User: The target is the nicotinamide-nucleotide amidohydrolase PncC: MKEITQLAAELGRRLQVLNAHVTTAESCTGGGIAEAITRIPGSSAWFEAGYVTYSNRQKTQQLNVPAELFDSVGAVSREVVEAMVRGAQAQSLARFAVAVSGVAGPDGGTPNKPVGTVWLAWGVGDAVSSEVQHFAGNRDEVRRQTVKAALEGLMRLAAREIENQG
The starting minibinder is: MRRYRYVLIYARSASGRLIVLSFRRRGPNLSPRIRRRYLRRAKDLLRAMGYDPSEFRYRIRFSR

Modelled complex:
């Protein structure tokens, strides 16, 4: 809890140095990334919007995720989480974005995407990076680890952007 | 709304870790210099994320 709050506070400091904003697009975390960000007083200066798109229909409707991806690769996929980032950036105009889509459990896992499988993506301007993690633990633990990883990636990217500002 | 084309760089390590780096494509396809430029950007982004680019193999794809 404190570690996540400390990450959010440091992210905010770095984004303010950059005069930049962040947006979030969440499914399995249910808004936990946005909640961590908004714990920080003054976060309205660097946080644009959080999207909680829990159903596939809402990923398309709110973030323009191509609907055919749900049948072809599923919601827990690189293609979907990348599209979530790009949709959130387009809707919010934020320079930075993070998106997550995963199987928090206890049910819903498959052999190819067992419980704990989470795709994460981070956007900075027109560049997006994405990766899959396999978190251990129960539903709450998977969700918490996802929030932490999402914030850590944003912090690292913000640090790199500050270095490039030289 | 206009559709964008993307350059996708699939970075895979020997341990099986996969990182995919995607950029909006700007300008003409396919020269070796342009491909090297996108690869350089992808390696920079990997470093920013805390990874060592030398541990990965790369494949470049163009979406759409």
């Amino acid at each position: 809890m404190k570690e996540i709050t400390q990450l959010a506070a440091e992210l905010g400091r770095r984004l303010q140095v950059l005069n930049a904003h962040v947006t979030t697009a969440e499914s399995c975390t249910g808004g936990g990334i946005a909640e961590a960000i908004t714990r920080i007083p003054g976060s309205s200066a660097w946080f644009e919007a959080g999207y909680v798109t829990y159903s596939n229909r809402q990923k398309t409707q709110q973030l323009n995720v191509p609907a055919e991806l749900f049948d072809s690769v599923g919601a827990v996929s690189r293609e979907v989480v990348e599209a979530m980032v790009r949709g959130a950036q387009a809707q919010s105009l934020a320079r930075f974005a993070v998106a997550v889509s995963g199987v928090a459990g206890p049910d819903g896992g498959t052999p190819n995407k067992p419980v704990g499988t989470v795709w994460l993506a981070w956007g900075v301007g027109d560049a997006v990076s994405s990766e899959v993690q396999h978190f251990a633990g129960n539903r709450d633990e998977v969700r918490r680890q996802t929030v932490k990883a999402a914030l850590e990636g944003l912090m690292r990217l913000a640090a790199r952007e500050i270095e490039n500002q030289g | 709304m206009r559709r964008y084309r993307y350059v996708l760089i699939y970075a895979r390590s020997a341990s099986g870790r996969l990182i995919v780096l995607s950029f909006r494509r700007r300008g003409p396809n396919l020269s070796p210099r342009i491909r090297r430029r996108y690869l350089r950007r992808a390696k920079d982004l990997l470093r920013a994320m805390g990874y060592d680019p030398s541990e990965f193999r790369y494949r470049i794809r163009f979406s759409r």
Where do they meet?

Model: The binder's second strand pairs with the target's strand at V128 and S130, near helical residues R78, E82 and R86. The binder's helix lies against target L157 and R160. Here, residues numbered up to 64 are the binder's, and higher ones are the target's. All structures and binding effects come from evaluating computer models, not from measurement.

User: Up, down, or flat: binding after F23Y?

Model: Far down, in the prediction. Both rings rest against A127 from the binder's second strand, but neighbouring R24 loses touch with D126. The added hydroxyl may be poorly accommodated beside that small nonpolar residue.

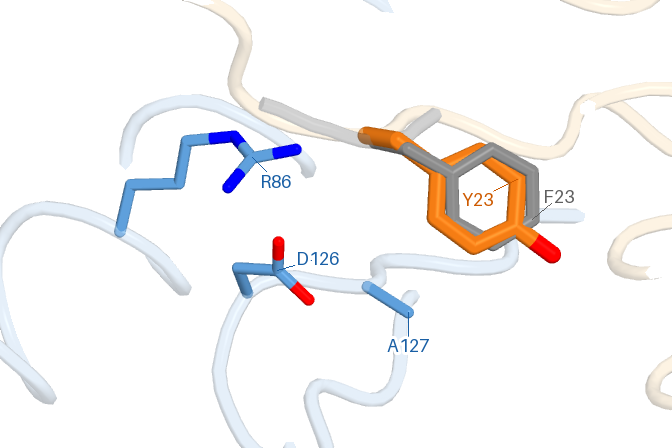
F23Y near target R86, D126 and A127, with the old side chain gray, the new one orange and target residues blue. Here and below, any dashes link polar atoms that lie close in one sampled model; only those that persist from model to model count as bonds in the text.

User: Is the V20S variant worth pursuing for binding?

Model: No, it is predicted to bind far worse. Serine keeps valine's contact with R78 and backbone hydrogen bond to S130. R24 gains a backbone bond to D126, but the S22–E82 hydrogen bond and L45–S129 contact disappear. Branched valine probably supports the paired strand better.

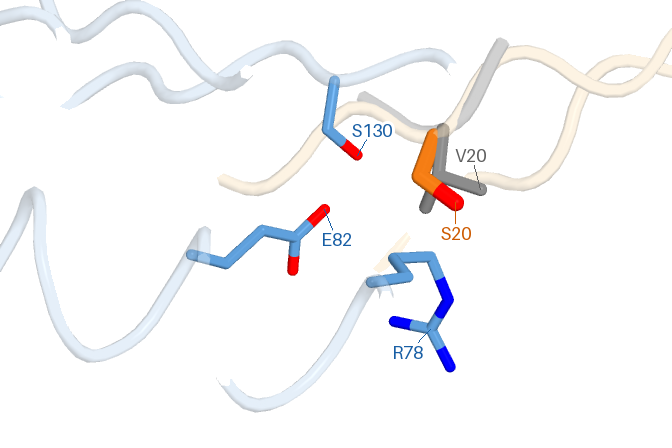
V20S with target R78, E82 and S130.

User: Would R17Y outcompete the running best for the target?

Model: No, it would be expected to lose heavily. R17, early in the second strand, only grazes Q133, yet with tyrosine the binder cannot be placed reliably. That faint contact doesn't explain the drop.

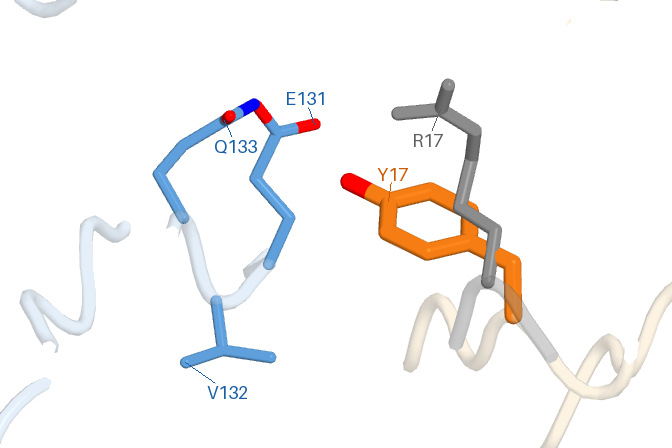
R17Y with target E131, V132 and Q133.

User: Would F23Q disrupt binding?

Model: Yes, severely, by prediction. Phenylalanine covers A127, while glutamine leaves the binding geometry uncertain. Together with tyrosine, this suggests that polar groups suit the spot poorly.

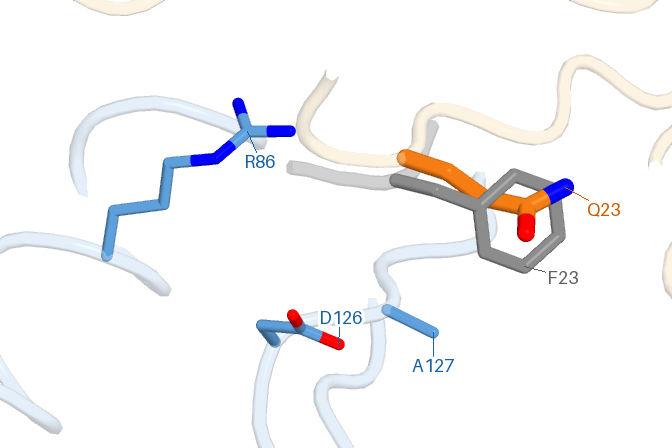
F23Q with target R86, D126 and A127.

User: Does binding go up, down or stay flat after I19V?

Model: Predicted binding goes up, making this the running best. Isoleucine sits against E131, whereas the shorter valine just brushes S130 and E131, and L45's contact with S129 fades. Contacts alone don't explain the gain, though a smaller branched residue may let the strands settle together.

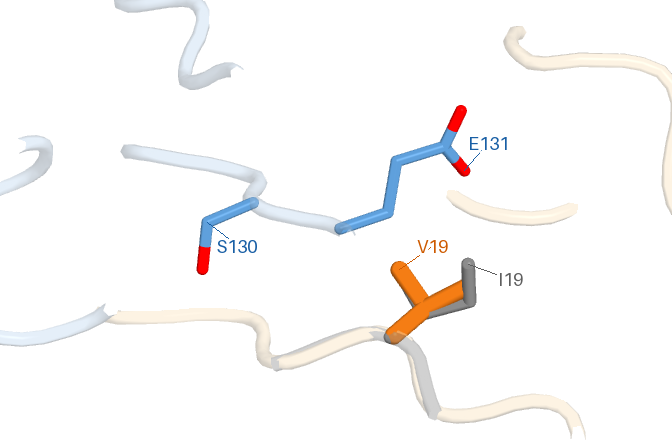
I19V with target S130 and E131.

User: Is the variant combining L45Q, A48Q and Y51F worth pursuing?

Model: No, its computed binding is far worse. Beforehand, helix residue L45 skims A127 and L157, A48 lies against R160, and loop residue Y51 hydrogen-bonds to E131. Afterwards, no dependable arrangement emerges. The helix face becomes more polar and Y51's hydroxyl goes, but the blame cannot be divided.

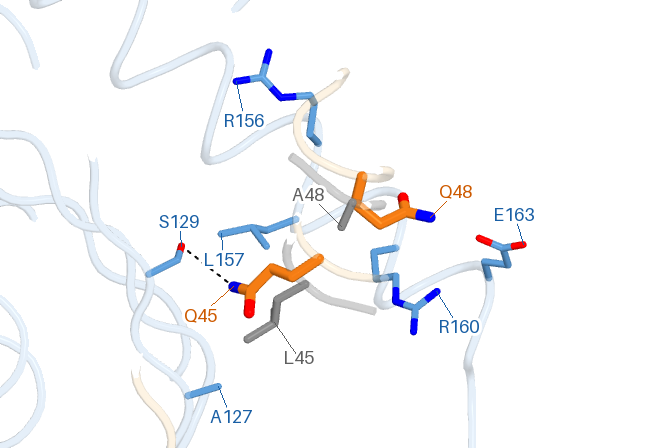
L45Q and A48Q with target A127, L157 and R160.

User: Would R47V outcompete the running best?

Model: Plausibly not; the models look evenly matched. This helix arginine has no consistent target contact, and valine only grazes R160, so the position seems peripheral. R47 stays.

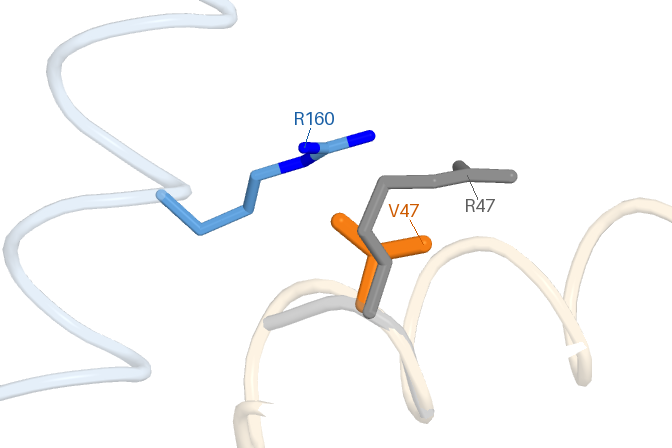
R47V with target R160.

User: Would L21V, F23I and R26E together disrupt binding?

Model: No, predicted binding looks undisturbed, though they aren't adopted. On the strand, valine brushes V128 and S129 where leucine leans on S129, and isoleucine preserves the A127 contact. Loop position 26 has no lasting partner either way, while Y51 gains contact with E131. Position 23 may need nonpolar character more than a ring, although the replacements could offset one another.

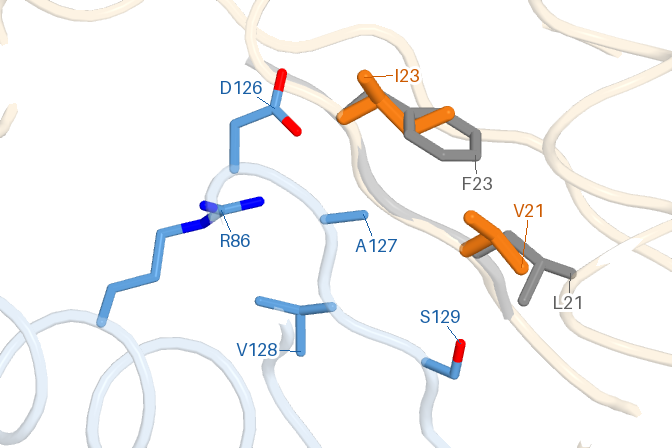
L21V and F23I with target A127, V128 and S129.

User: Up, down, or flat after M49D?

Model: Sharply down, as modelled. This helix methionine nestles against W122 and S129, and its backbone hydrogen-bonds to R156. With aspartate, the binder finds no convincing placement. Burying a negative charge in this partly nonpolar patch near E131 is probably costly.

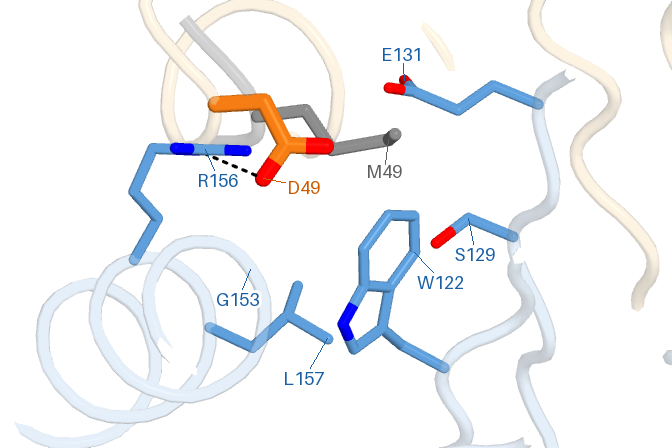
M49D with target W122, S129, E131 and R156.

User: Is M49L worth pursuing for binding?

Model: Yes, it is predicted to bind better and becomes the running best. Leucine keeps the backbone bond to R156 and trades the W122 and S129 contacts for L157, while Y51 settles against E131. A nonpolar side chain less flexible than methionine plausibly fits better against the target's leucine.

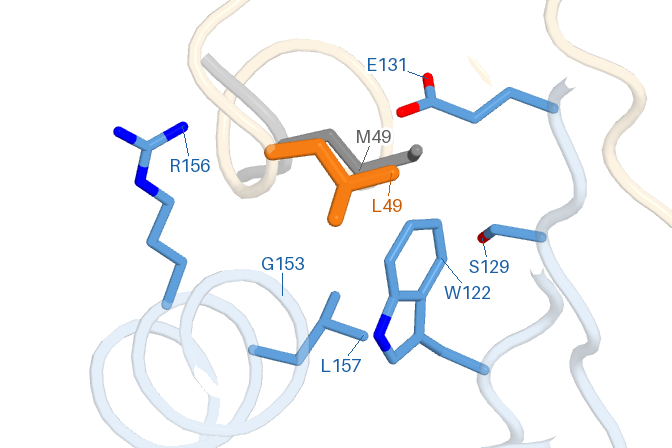
M49L with target W122, S129, R156 and L157.

User: Would R24L outcompete the running best?

Model: Plausibly not; the prediction is about level, so R24 stays. This strand arginine touches D126 but sits near the similarly charged R86. Leucine touches both and adds a backbone hydrogen bond to D126. Removing the apparent repulsion brings no evident benefit.

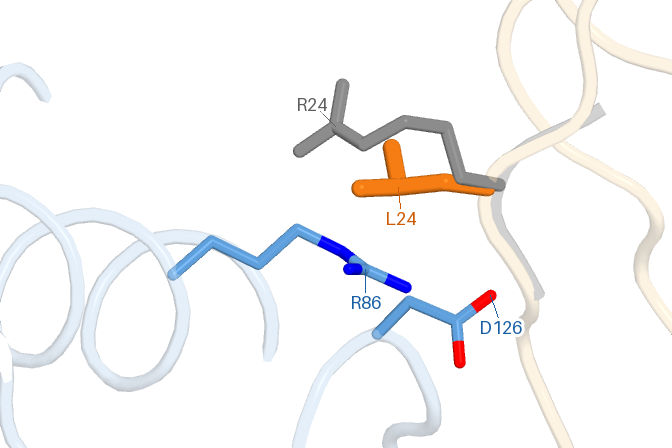
R24L with target R86 and D126.

User: Would S22D disrupt binding?

Model: Yes, the predicted disruption is large. Mid-strand, serine hydrogen-bonds to E82 and R86, and its backbone bonds to R86 and V128. Aspartate leaves the complex without a reliable arrangement. It might attract R86, but it cannot donate serine's hydrogen bond and would likely repel E82.

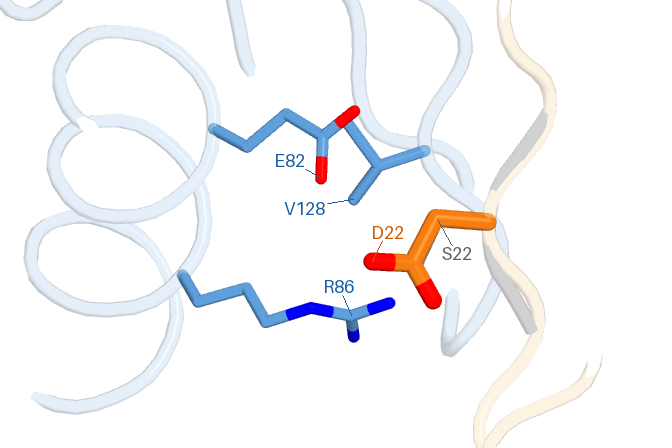
S22D with target E82, R86 and V128.

User: Up, down, or flat: binding after L45A?

Model: Down, according to the models. Leucine lightly touches A127, S129 and L157, while alanine reaches only S129, although L49 gains contact with W122. Leucine's bulk probably helps fill the space between the binder's helix and the target.

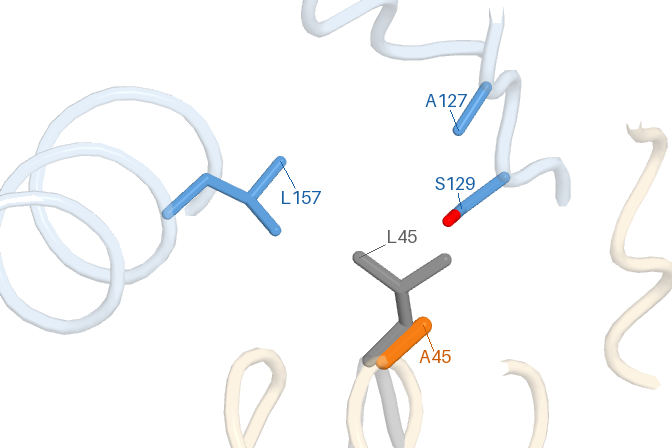
L45A with target A127, S129 and L157.

User: Is the L49R variant worth pursuing?

Model: No, it is expected to bind worse. Arginine reaches W122 and S129 and forms a salt bridge with E131, and L45 gains contact with S129. However, leucine's L157 contact and backbone bond to R156 vanish. The ion pair apparently cannot repay those losses and the cost of burying charge.

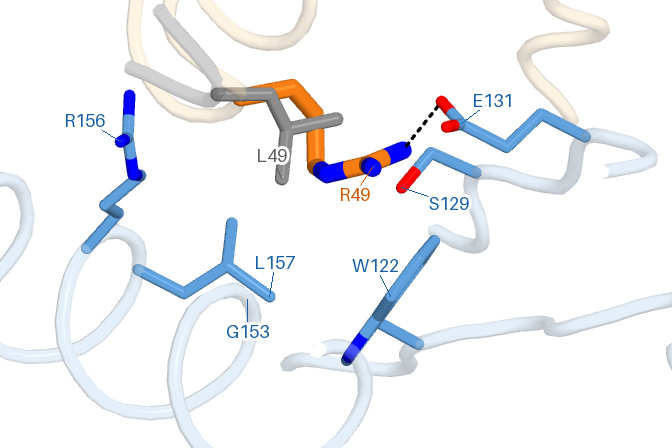
L49R with target W122, S129, E131, R156 and L157.

User: Would R47L outcompete the running best?

Model: Plausibly not; they are predicted to be about even. In the running best, R47 lies near the positive R160, and leucine removes that pairing without finding a partner. As with valine, the position seems to matter little, and R47 remains.

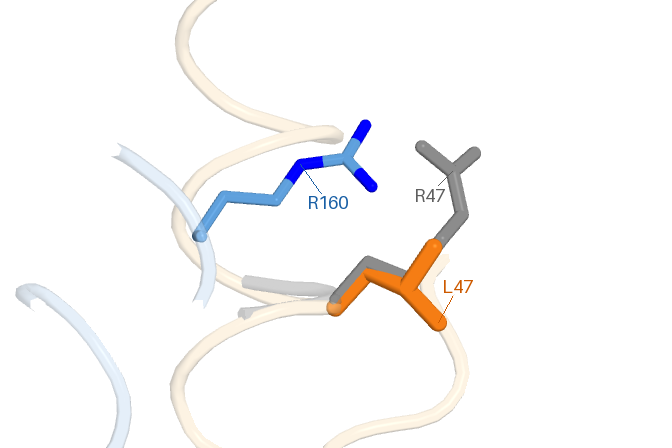
R47L with target R160.

User: Would V19K disrupt binding?

Model: Yes, predicted binding falls steeply. Where valine only skims S130 and E131, lysine lies along E131 and forms a salt bridge with it. Meanwhile, the S22–E82 hydrogen bond and Y51's packing against E131 are lost. The long side chain may unsettle its neighbours, consistent with valine outdoing isoleucine.

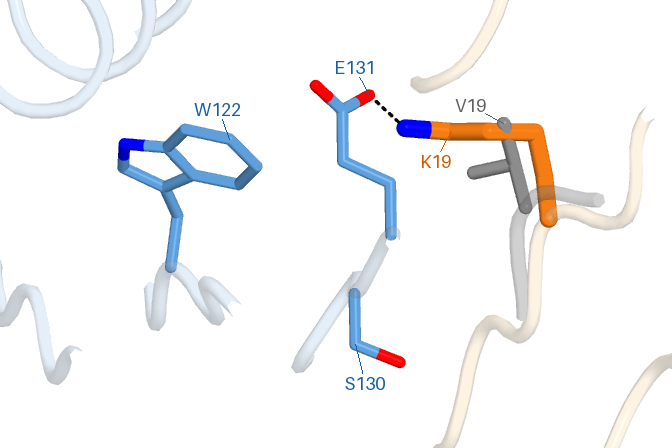
V19K with target W122, S130 and E131.

User: Up, down, or flat after R17K, L21F and F62L together?

Model: Up, by prediction, giving a new running best. Where arginine grazes Q133, K17 lies against E131, forms a salt bridge with it and hydrogen-bonds to the V132 backbone. F21 keeps leucine's S129 contact, and position 62, on the third strand, has no regular target contact either way. L45 gains contact with R160, while Y51 packs less against E131. Lysine's new bonds are a plausible cause, but no variant isolates them.

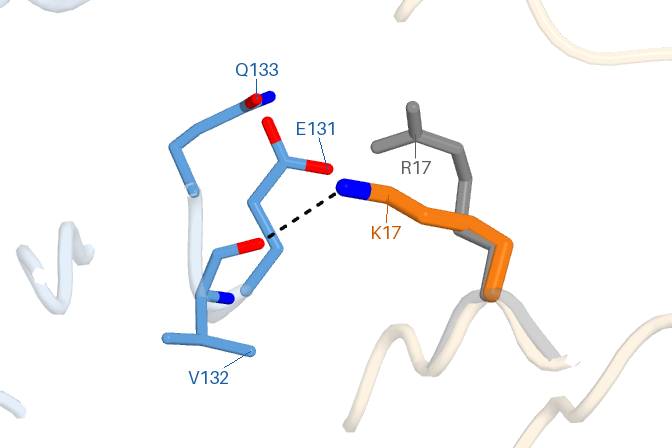
R17K with target E131, V132 and Q133.

User: Is V20Q worth pursuing for binding?

Model: No, modelled binding is worse. Glutamine keeps the R78 contact and backbone pairing with S130, and adds a hydrogen bond to R78, while R24 gains a backbone bond to D126. A further backbone bond to S130 disappears. As with serine, a polar, unbranched residue seems to serve this strand less well than valine.

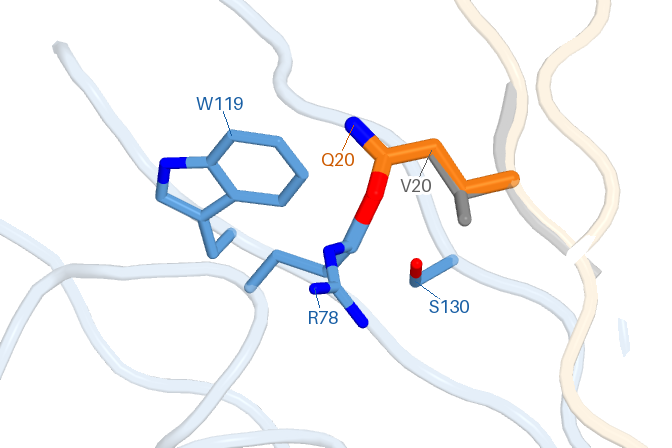
V20Q with target R78, W119 and S130.

User: Which design comes out best overall?

Model: The one carrying R17K, I19V, L21F, M49L and F62L, which is predicted to bind far better than the start, with a confidently modelled interface: MRRYRYVLIYARSASGKLVVFSFRRRGPNLSPRIRRRYLRRAKDLLRALGYDPSEFRYRIRLSR

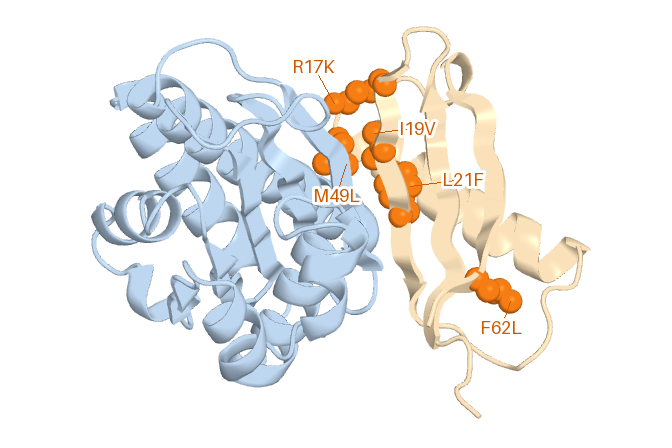
The final complex, target pale blue and binder pale orange, with side chains that differ from the start as orange spheres.

User: What does this target want from a binder?

Model: The predictions favor a strand paired with target V128 and S130, with compact valines at binder positions 19 and 20, serine at 22 bonding to E82 and R86, and a nonpolar residue at 23 over A127. On the helix, they favor leucines at 45 and 49, beside target R160 and L157.

Around that core, the best model has K17 and Y51 bonding to target E131, R26 and R41 pairing with D126, and D44 with R160, though their individual worth is unresolved. Positions 24 and 47 appear tolerant.

The predictions disfavor charge at 19, 22 or 49, polar replacements at 20 or 23, tyrosine at 17 and shrinking 45 to alanine. A new salt bridge or hydrogen bond is not expected to help when it displaces the core contacts.